# Designing a minibinder for a mycobacterial HTH gntR-type protein

The target is an HTH gntR-type domain-containing protein from Mycobacterium sp. NAZ190054.

Target sequence: MMREMIVSGEVGPGQQLKQRDLAARFGVSQTPIREALRRLEAEGLVVNDINRGATVALSRRTAAEDHGQVRASLESLAARLAAQQITAEEVDELRSMNAIMAVMNENHPGYAAANQRFHFKICEYARTPILMSLMRMMWQSILLGPMSTRAHRESWLQHERLIDALAAHDGQLAARIVYEHVLGHPPEGDFF

Starting binder sequence: PSEVQRILAEFKEAKRRGDQLLIMSALTKFAAAYIRMVEDGLAGDSDPREEFARVLREIERDLQ

A model of the two together, with the target as the first chain:
Amino acid sequence: MMREMIVSGEVGPGQQLKQRDLAARFGVSQTPIREALRRLEAEGLVVNDINRGATVALSRRTAAEDHGQVRASLESLAARLAAQQITAEEVDELRSMNAIMAVMNENHPGYAAANQRFHFKICEYARTPILMSLMRMMWQSILLGPMSTRAHRESWLQHERLIDALAAHDGQLAARIVYEHVLGHPPEGDFF
Amino acid sequence: PSEVQRILAEFKEAKRRGDQLLIMSALTKFAAAYIRMVEDGLAGDSDPREEFARVLREIERDLQ
Repeated sequence: MMREMIVSGEVGPGQQLKQRDLAARFGVSQTPIREALRRLEAEGLVVNDINRGATVALSRRTAAEDHGQVRASLESLAARLAAQQITAEEVDELRSMNAIMAVMNENHPGYAAANQRFHFKICEYARTPILMSLMRMMWQSILLGPMSTRAHRESWLQHERLIDALAAHDGQLAARIVYEHVLGHPPEGDFF
Repeated sequence: PSEVQRILAEFKEAKRRGDQLLIMSALTKFAAAYIRMVEDGLAGDSDPREEFARVLREIERDLQ
């Protein structure tokens, strides 16, 4: 099985996995090879580059980790776009929504829904329907864990910093704050 | 087939198999492709955006 080739080191990190060569090696058509490579990519053993094709991953990175980083980038894009066009009335709405969350205890059953509505409202102010649809899909994924394990007060403060950045029309700052809020750490390297 | 059409095919196969991990993977790839399109500054170009919208509607129907 192709997984054993990678685990054993027979095909090392960074090596290209050509479907035609693998099909020939295993004596099968390319269809089962293609399916196996997609499975290995989801498991973090294979990386698919648009220009280089499938390669053995340099370090294992699961589909759940990829999902989290793409979700952070998507929400950061929404914040950047929202900052360009957000009105004072829309800022006031976000502050009101955040104030409601500020009075919720750590175990309040409505907090997760309120937090979701807050972030989706920001995406709404990006005024890009495709982006809203993608947000819904990424938030409904089976691998999407709890929104945050950090204290509600810390999350509330991050939301206030975000609203301030949006009100200042500072798209780069808004995007950075959202990225840190979603992943729990600052972005590595260039951001947008 | 275009990148977006290949992602759609991947999504449909994952959905047919009931494989939630592969469904999520395909959706993640679609979102990443959209982000790249927007960041590449395709402002004023209508064709890639229209293809994304058509594929998205098809994905949405299959998820309901």

All structures here are computer predictions, and each outcome is calculated from the modelled interface rather than measured.

## 1. L27W/F30L

What does L27W/F30L do to the binder's second helix? The prediction is about level with the starting design, which remains the running best. L27 rests against target M137, while the larger W27 also reaches H67, L74, M138 and L143 and hydrogen-bonds to the backbone of L134. L30 keeps F30's contact with target L134. However, binder L56 and E60 stop packing against M137, which may offset the gains.

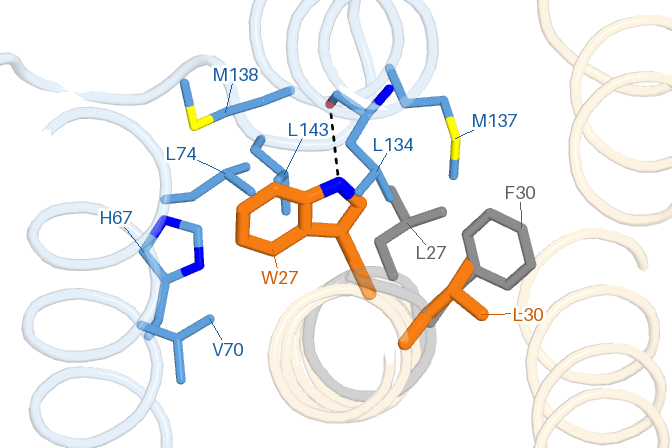
L27W/F30L near target H67, L74, L134, M137, M138 and L143, with old side chains gray, new ones orange and target residues blue. Here and below, any dashes link polar atoms that lie close in one sampled model; only those that persist from model to model count as bonds in the text.

## 2. Y34H/E39D

How does Y34H/E39D, also in helix 2, fare? It comes out far behind in the prediction. Y34 lies against target I130 and L134, and E39 against F192, but the variant cannot be placed reliably on the target. A smaller, more polar histidine may suit that hydrophobic patch poorly, and aspartate has less reach than glutamate. Either could be responsible.

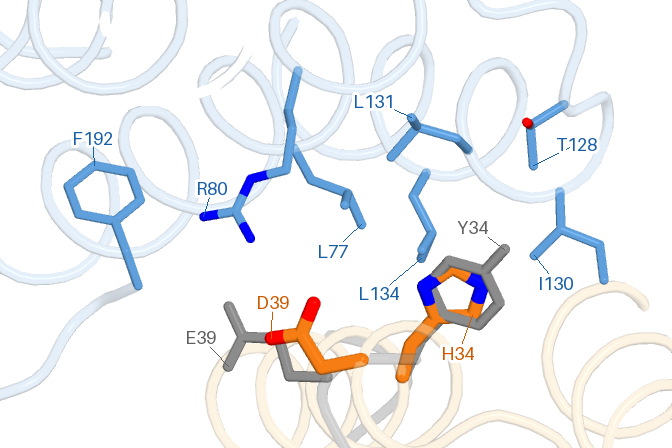
Y34H/E39D with target I130, L131, L134 and F192.

## 3. E39P/L63Y

Does E39P/L63Y shift the prediction? Hardly, and the running best stands. Proline gives up E39's contact with target F192. In helix 3, Y63 keeps L63's packing on target M137 and adds Q140, while binder T28 and F52 pick up target D66 and I130. The F192 contact may be dispensable, or these additions may make up for it.

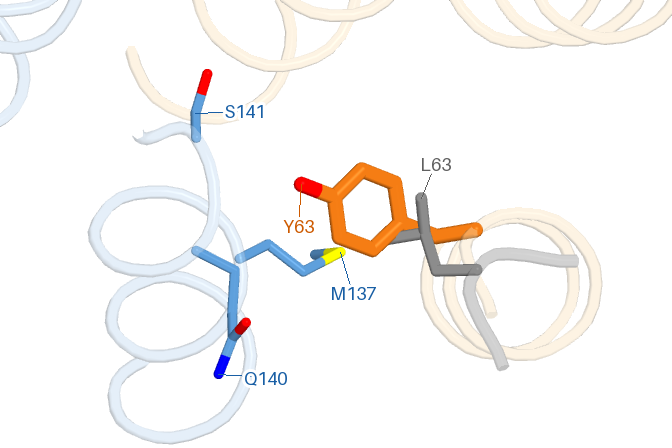
L63Y beside target M137, Q140 and S141.

## 4. K29R/A32V

What follows from K29R/A32V in helix 2? A weaker binder is expected. K29 only grazes target E41, as A32 does V70, and the variant has no dependable modelled position. Arginine preserves the charge, whereas branched valine adds bulk and favors helices less than alanine. That makes A32V a plausible cause, though these faint contacts settle nothing.

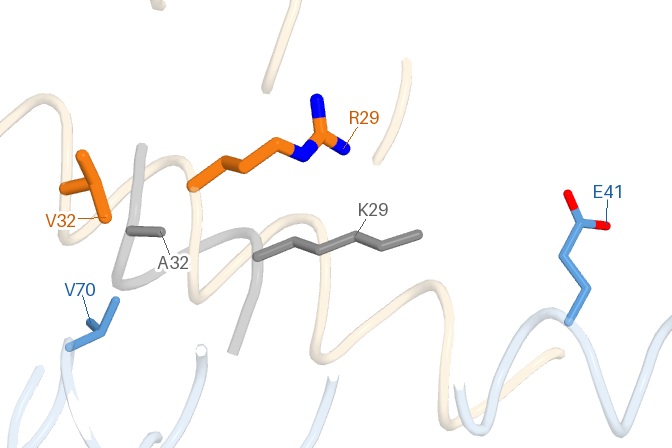
K29R/A32V with target E41 and V70.

## 5. R49N/E60I

Where does R49N/E60I, in helix 3, leave the design? It falls behind in the prediction, with an uncertain placement on the target. R49 merely brushes target I130, but E60 hydrogen-bonds to S133 and packs against M137. Isoleucine's side chain cannot form that bond, a possible cost that cannot be separated from the effect of R49N.

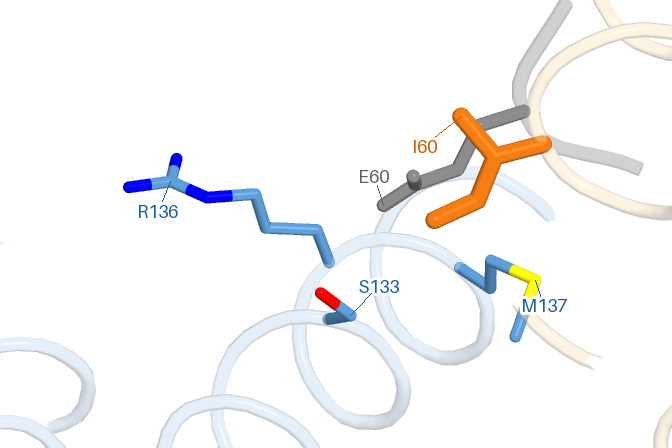
E60I near target S133, R136 and M137.

## 6. E13D

What happens with E13D in helix 1? Predicted binding is essentially unchanged, and the mutation is not kept. Neither glutamate nor aspartate touches the target consistently here, so shortening the side chain while keeping its charge probably leaves the interface undisturbed.

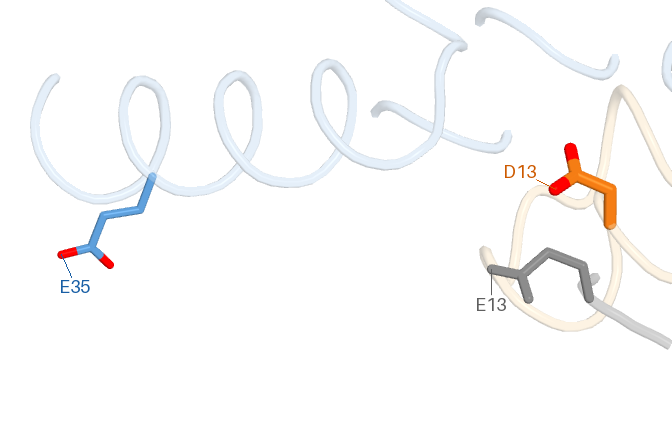
E13D with target E35.

## 7. F30I/L56K

How does F30I/L56K compare with the running best? It is expected to be a weaker binder, and the model is unsure where it sits. F30 meets target L134, while L56 in helix 3 lies against I130, S133 and M137. A charged lysine is probably awkward in such nonpolar surroundings, although isoleucine's branched shape at position 30 could also contribute.

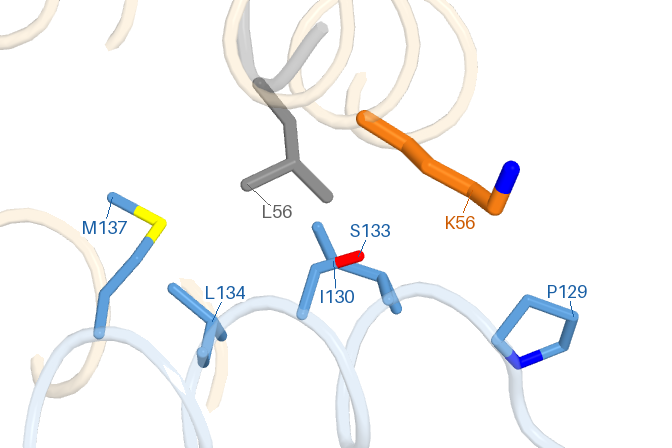
F30I/L56K, showing position 56 among target I130, S133, L134 and M137.

## 8. M24A/A31L

What comes of M24A/A31L in helix 2? The prediction puts it far behind, without a trustworthy bound arrangement. M24 spans target H67, S141 and L143, a reach that alanine lacks. A31 sits against target L134, where leucine may be too bulky. The pair plausibly opens a gap in one place and crowds another.

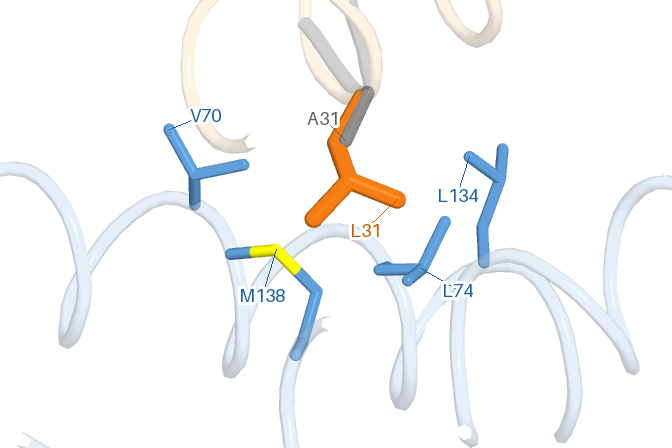
A31L, with the variant laid onto the earlier design's pose, near target V70, L74, L134 and M138.

## 9. A31S/D47E

What is the effect of A31S/D47E? The variant comes out ahead in the prediction and becomes the running best, with both mutations carried forward. Position 31 stays small, but its contact shifts from target L134 to M138. Position 47, in helix 3, makes no lasting contact with either side chain. Binder L22 and T28 gain target R38 and D66, while I59 and E60 lose their packing on M137. The binder may settle a little differently, but the contacts do not clearly explain the gain.

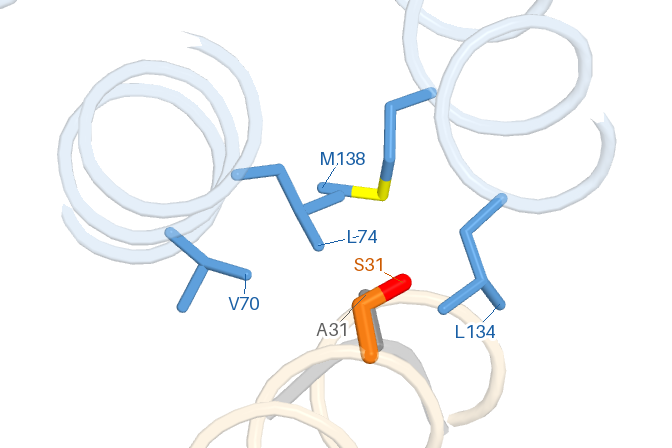
A31S among target V70, L74, L134 and M138.

## 10. E60Q

What does E60Q do on its own? It is expected to weaken binding. Glutamate and glutamine both hydrogen-bond to target S133, so no lost contact accounts for the result. The negative charge may matter, perhaps by strengthening that bond or by complementing nearby target R136.

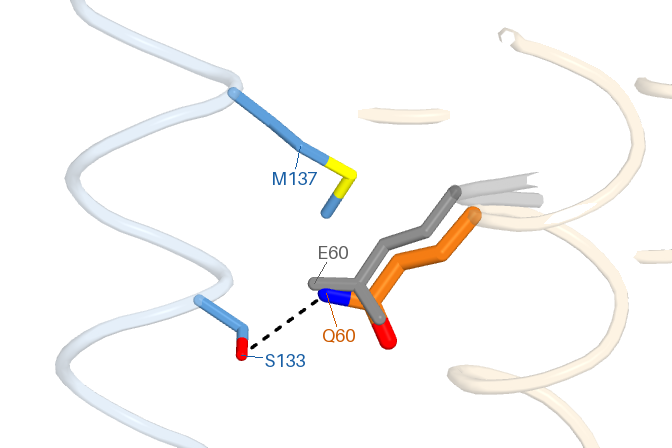
E60Q beside target S133 and M137.

## 11. E10L

How does the design respond to E10L in helix 1? It drops behind in the prediction. E10 lies against positively charged target R38, though also near the like charge of E41. Leucine escapes that repulsion but holds no stable contact. Binder L21, L22 and M24 lose target A42, R38 and A63, respectively, although M24 gains S141. Glutamate may help position this edge of the interface.

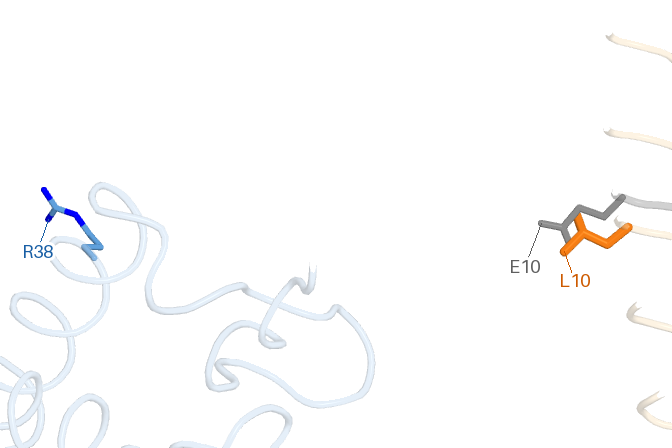
E10L next to target R38.

## 12. F30L

What about F30L alone? It comes out far ahead in the prediction and joins the running best. Leucine keeps phenylalanine's contact with target L134, and F52 in binder helix 3 now packs against I130 and L134. Removing the bulky ring may let that helix settle onto the hydrophobic patch. The same mutation brings no net gain in variant 1, so L27W or the different residues at 31 and 47 may mask its benefit there.

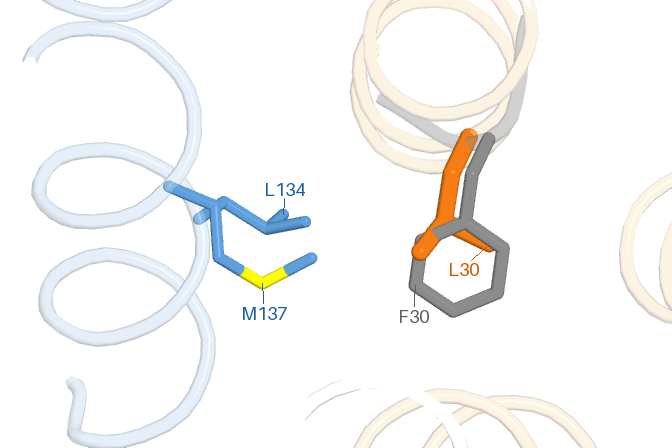
F30L beside target L134 and M137.

## 13. Q20I/V38Q

How does Q20I/V38Q, in helix 2, turn out? A much weaker binder is expected. Q20 lightly touches target L143, whereas I20 finds no consistent partner. Q38 still meets target L77 as V38 does, but brings a polar amide to a nonpolar contact, probably a poorer match. Binder L21 and L22 also lose target A42 and R38. Neither mutation can be singled out.

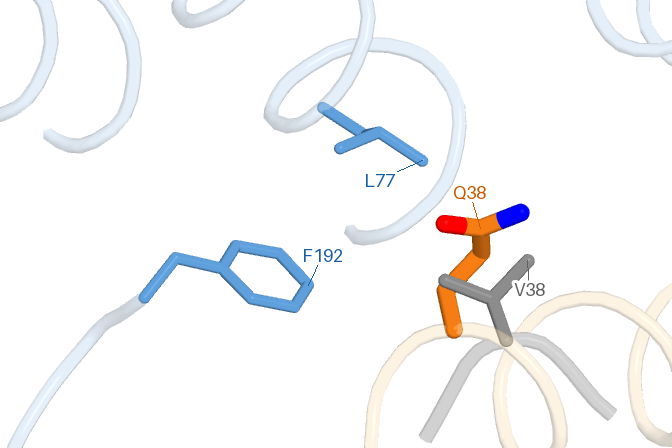
Q20I/V38Q, showing binder position 38 with target L77 and F192.

## 14. Y34V

What does Y34V change? The design comes out behind in the prediction. Y34 covers target I130, L131 and L134, and the shorter valine misses L131. Binder L30 and F52 lose L134 and A32 loses V70, although S31 gains L134 and E39 gains L77. Together with variant 2, this suggests that position 34 needs a large, mostly hydrophobic side chain.

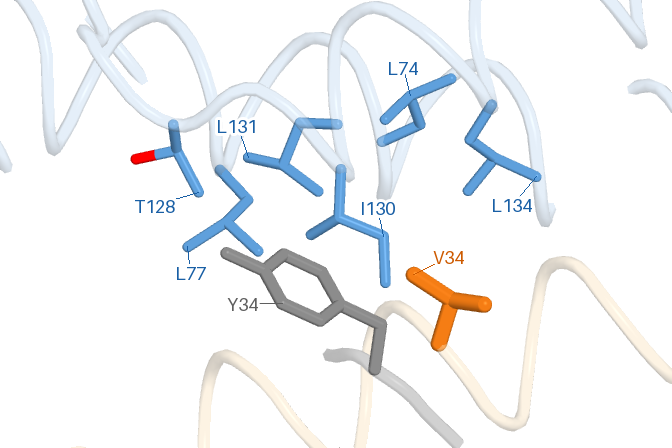
Y34V among target I130, L131 and L134.

## 15. S31A/A53V

Where does S31A/A53V land? It is expected to be a stronger binder, and both mutations enter the running best. The restored alanine keeps serine's contact with target M138. In helix 3, A53 only skims target I130, whereas valine packs against it. Binder L56 gains L134 and E10 is no longer close to the like-charged E41, although T28 loses H67 and F52 loses I130. Fuller hydrophobic packing is a plausible explanation, but neither mutation is tested alone.

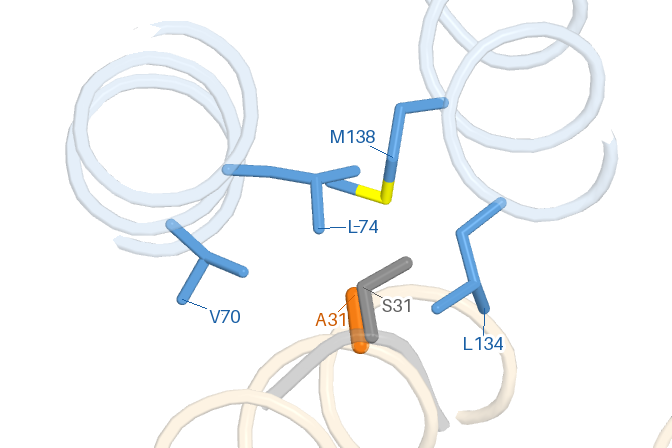
S31A/A53V, showing position 31 among target V70, L74, L134 and M138.

## 16. E39Y/E60K

What does the model make of E39Y/E60K? The variant comes out far behind in the prediction. Y39 keeps E39's contact with target F192, adds L77 and R80, and hydrogen-bonds to R80. K60 retains E60's bond to S133 and contact with M137, but binder L56 loses S133 and L134. Reversing the charge near target R136 may outweigh the added contacts. That would agree with E60Q, though E39Y could share the blame.

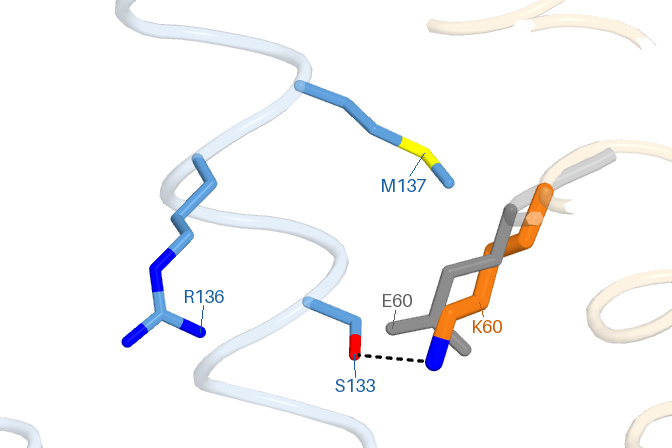
E39Y/E60K, showing position 60 with target S133, R136 and M137.

## 17. M24V/A31M

How does M24V/A31M affect the design? It is expected to be a far weaker binder. M24 reaches target A63, H67 and S141, but valine keeps only H67. M31 extends beyond alanine's partner M138 to V70, L74 and M137, while binder L30 and L56 lose L134 and A32 loses V70. The long side chain may wedge the surfaces apart. As in variant 8, position 24 shrinks while 31 grows, so their effects cannot be separated.

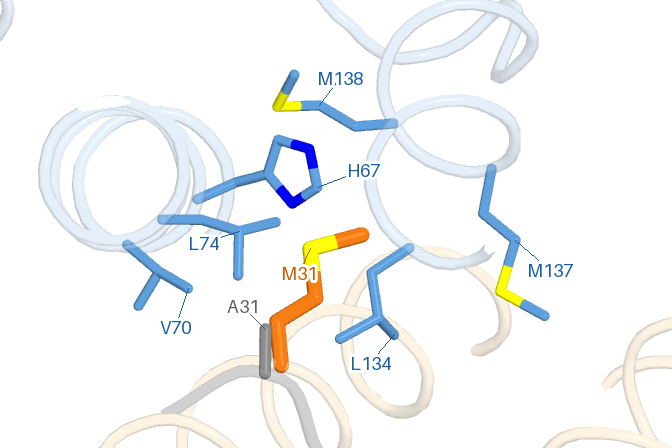
M24V/A31M, showing position 31 among target V70, L74, M137 and M138.

## What the predictions favor for this target

The best design overall is variant 15, which differs from the start by F30L/D47E/A53V. It comes out far ahead of the start in the prediction, and its interface is modelled with confidence.

Final binder sequence: PSEVQRILAEFKEAKRRGDQLLIMSALTKLAAAYIRMVEDGLAGDSEPREEFVRVLREIERDLQ

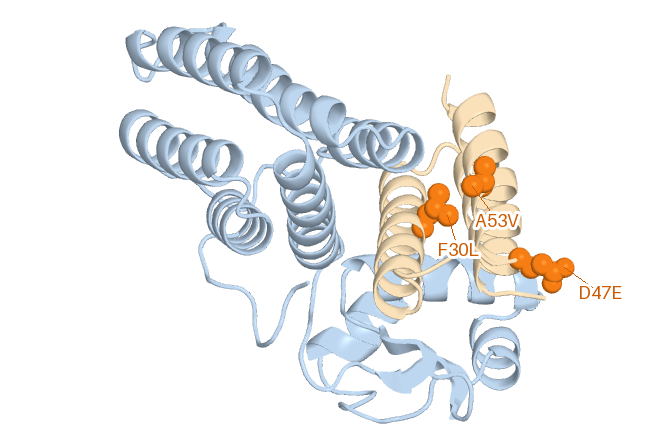
The whole final complex, with the target pale blue, the binder pale orange and side chains that differ from the start as orange spheres.

The predictions favor close hydrophobic packing by binder helices 2 and 3. Binder L30, Y34, F52, V53 and L56 cover the target patch formed by I130, L131 and L134, while L27, L56, I59 and L63 surround target M137. Along the other side, binder M24 meets target A63, H67 and S141, T28 and A32 meet V70, I35 meets S73 and L74, and V38 meets L77.

The best-supported choices are leucine over phenylalanine at binder position 30, tyrosine over valine at 34, and glutamate at 10 and 60, with E60 joining R57 in hydrogen-bonding to target S133. Paired mutations suggest, less firmly, a long side chain at 24, small ones at 31 and 32, and nonpolar ones at 38, 53 and 56.

The predictions argue against removing or reversing the charge at 60, placing polar groups on the hydrophobic contacts, and adding bulk at 31 while trimming 24. Extra contacts from a larger side chain offer little when its neighbors lose their own packing.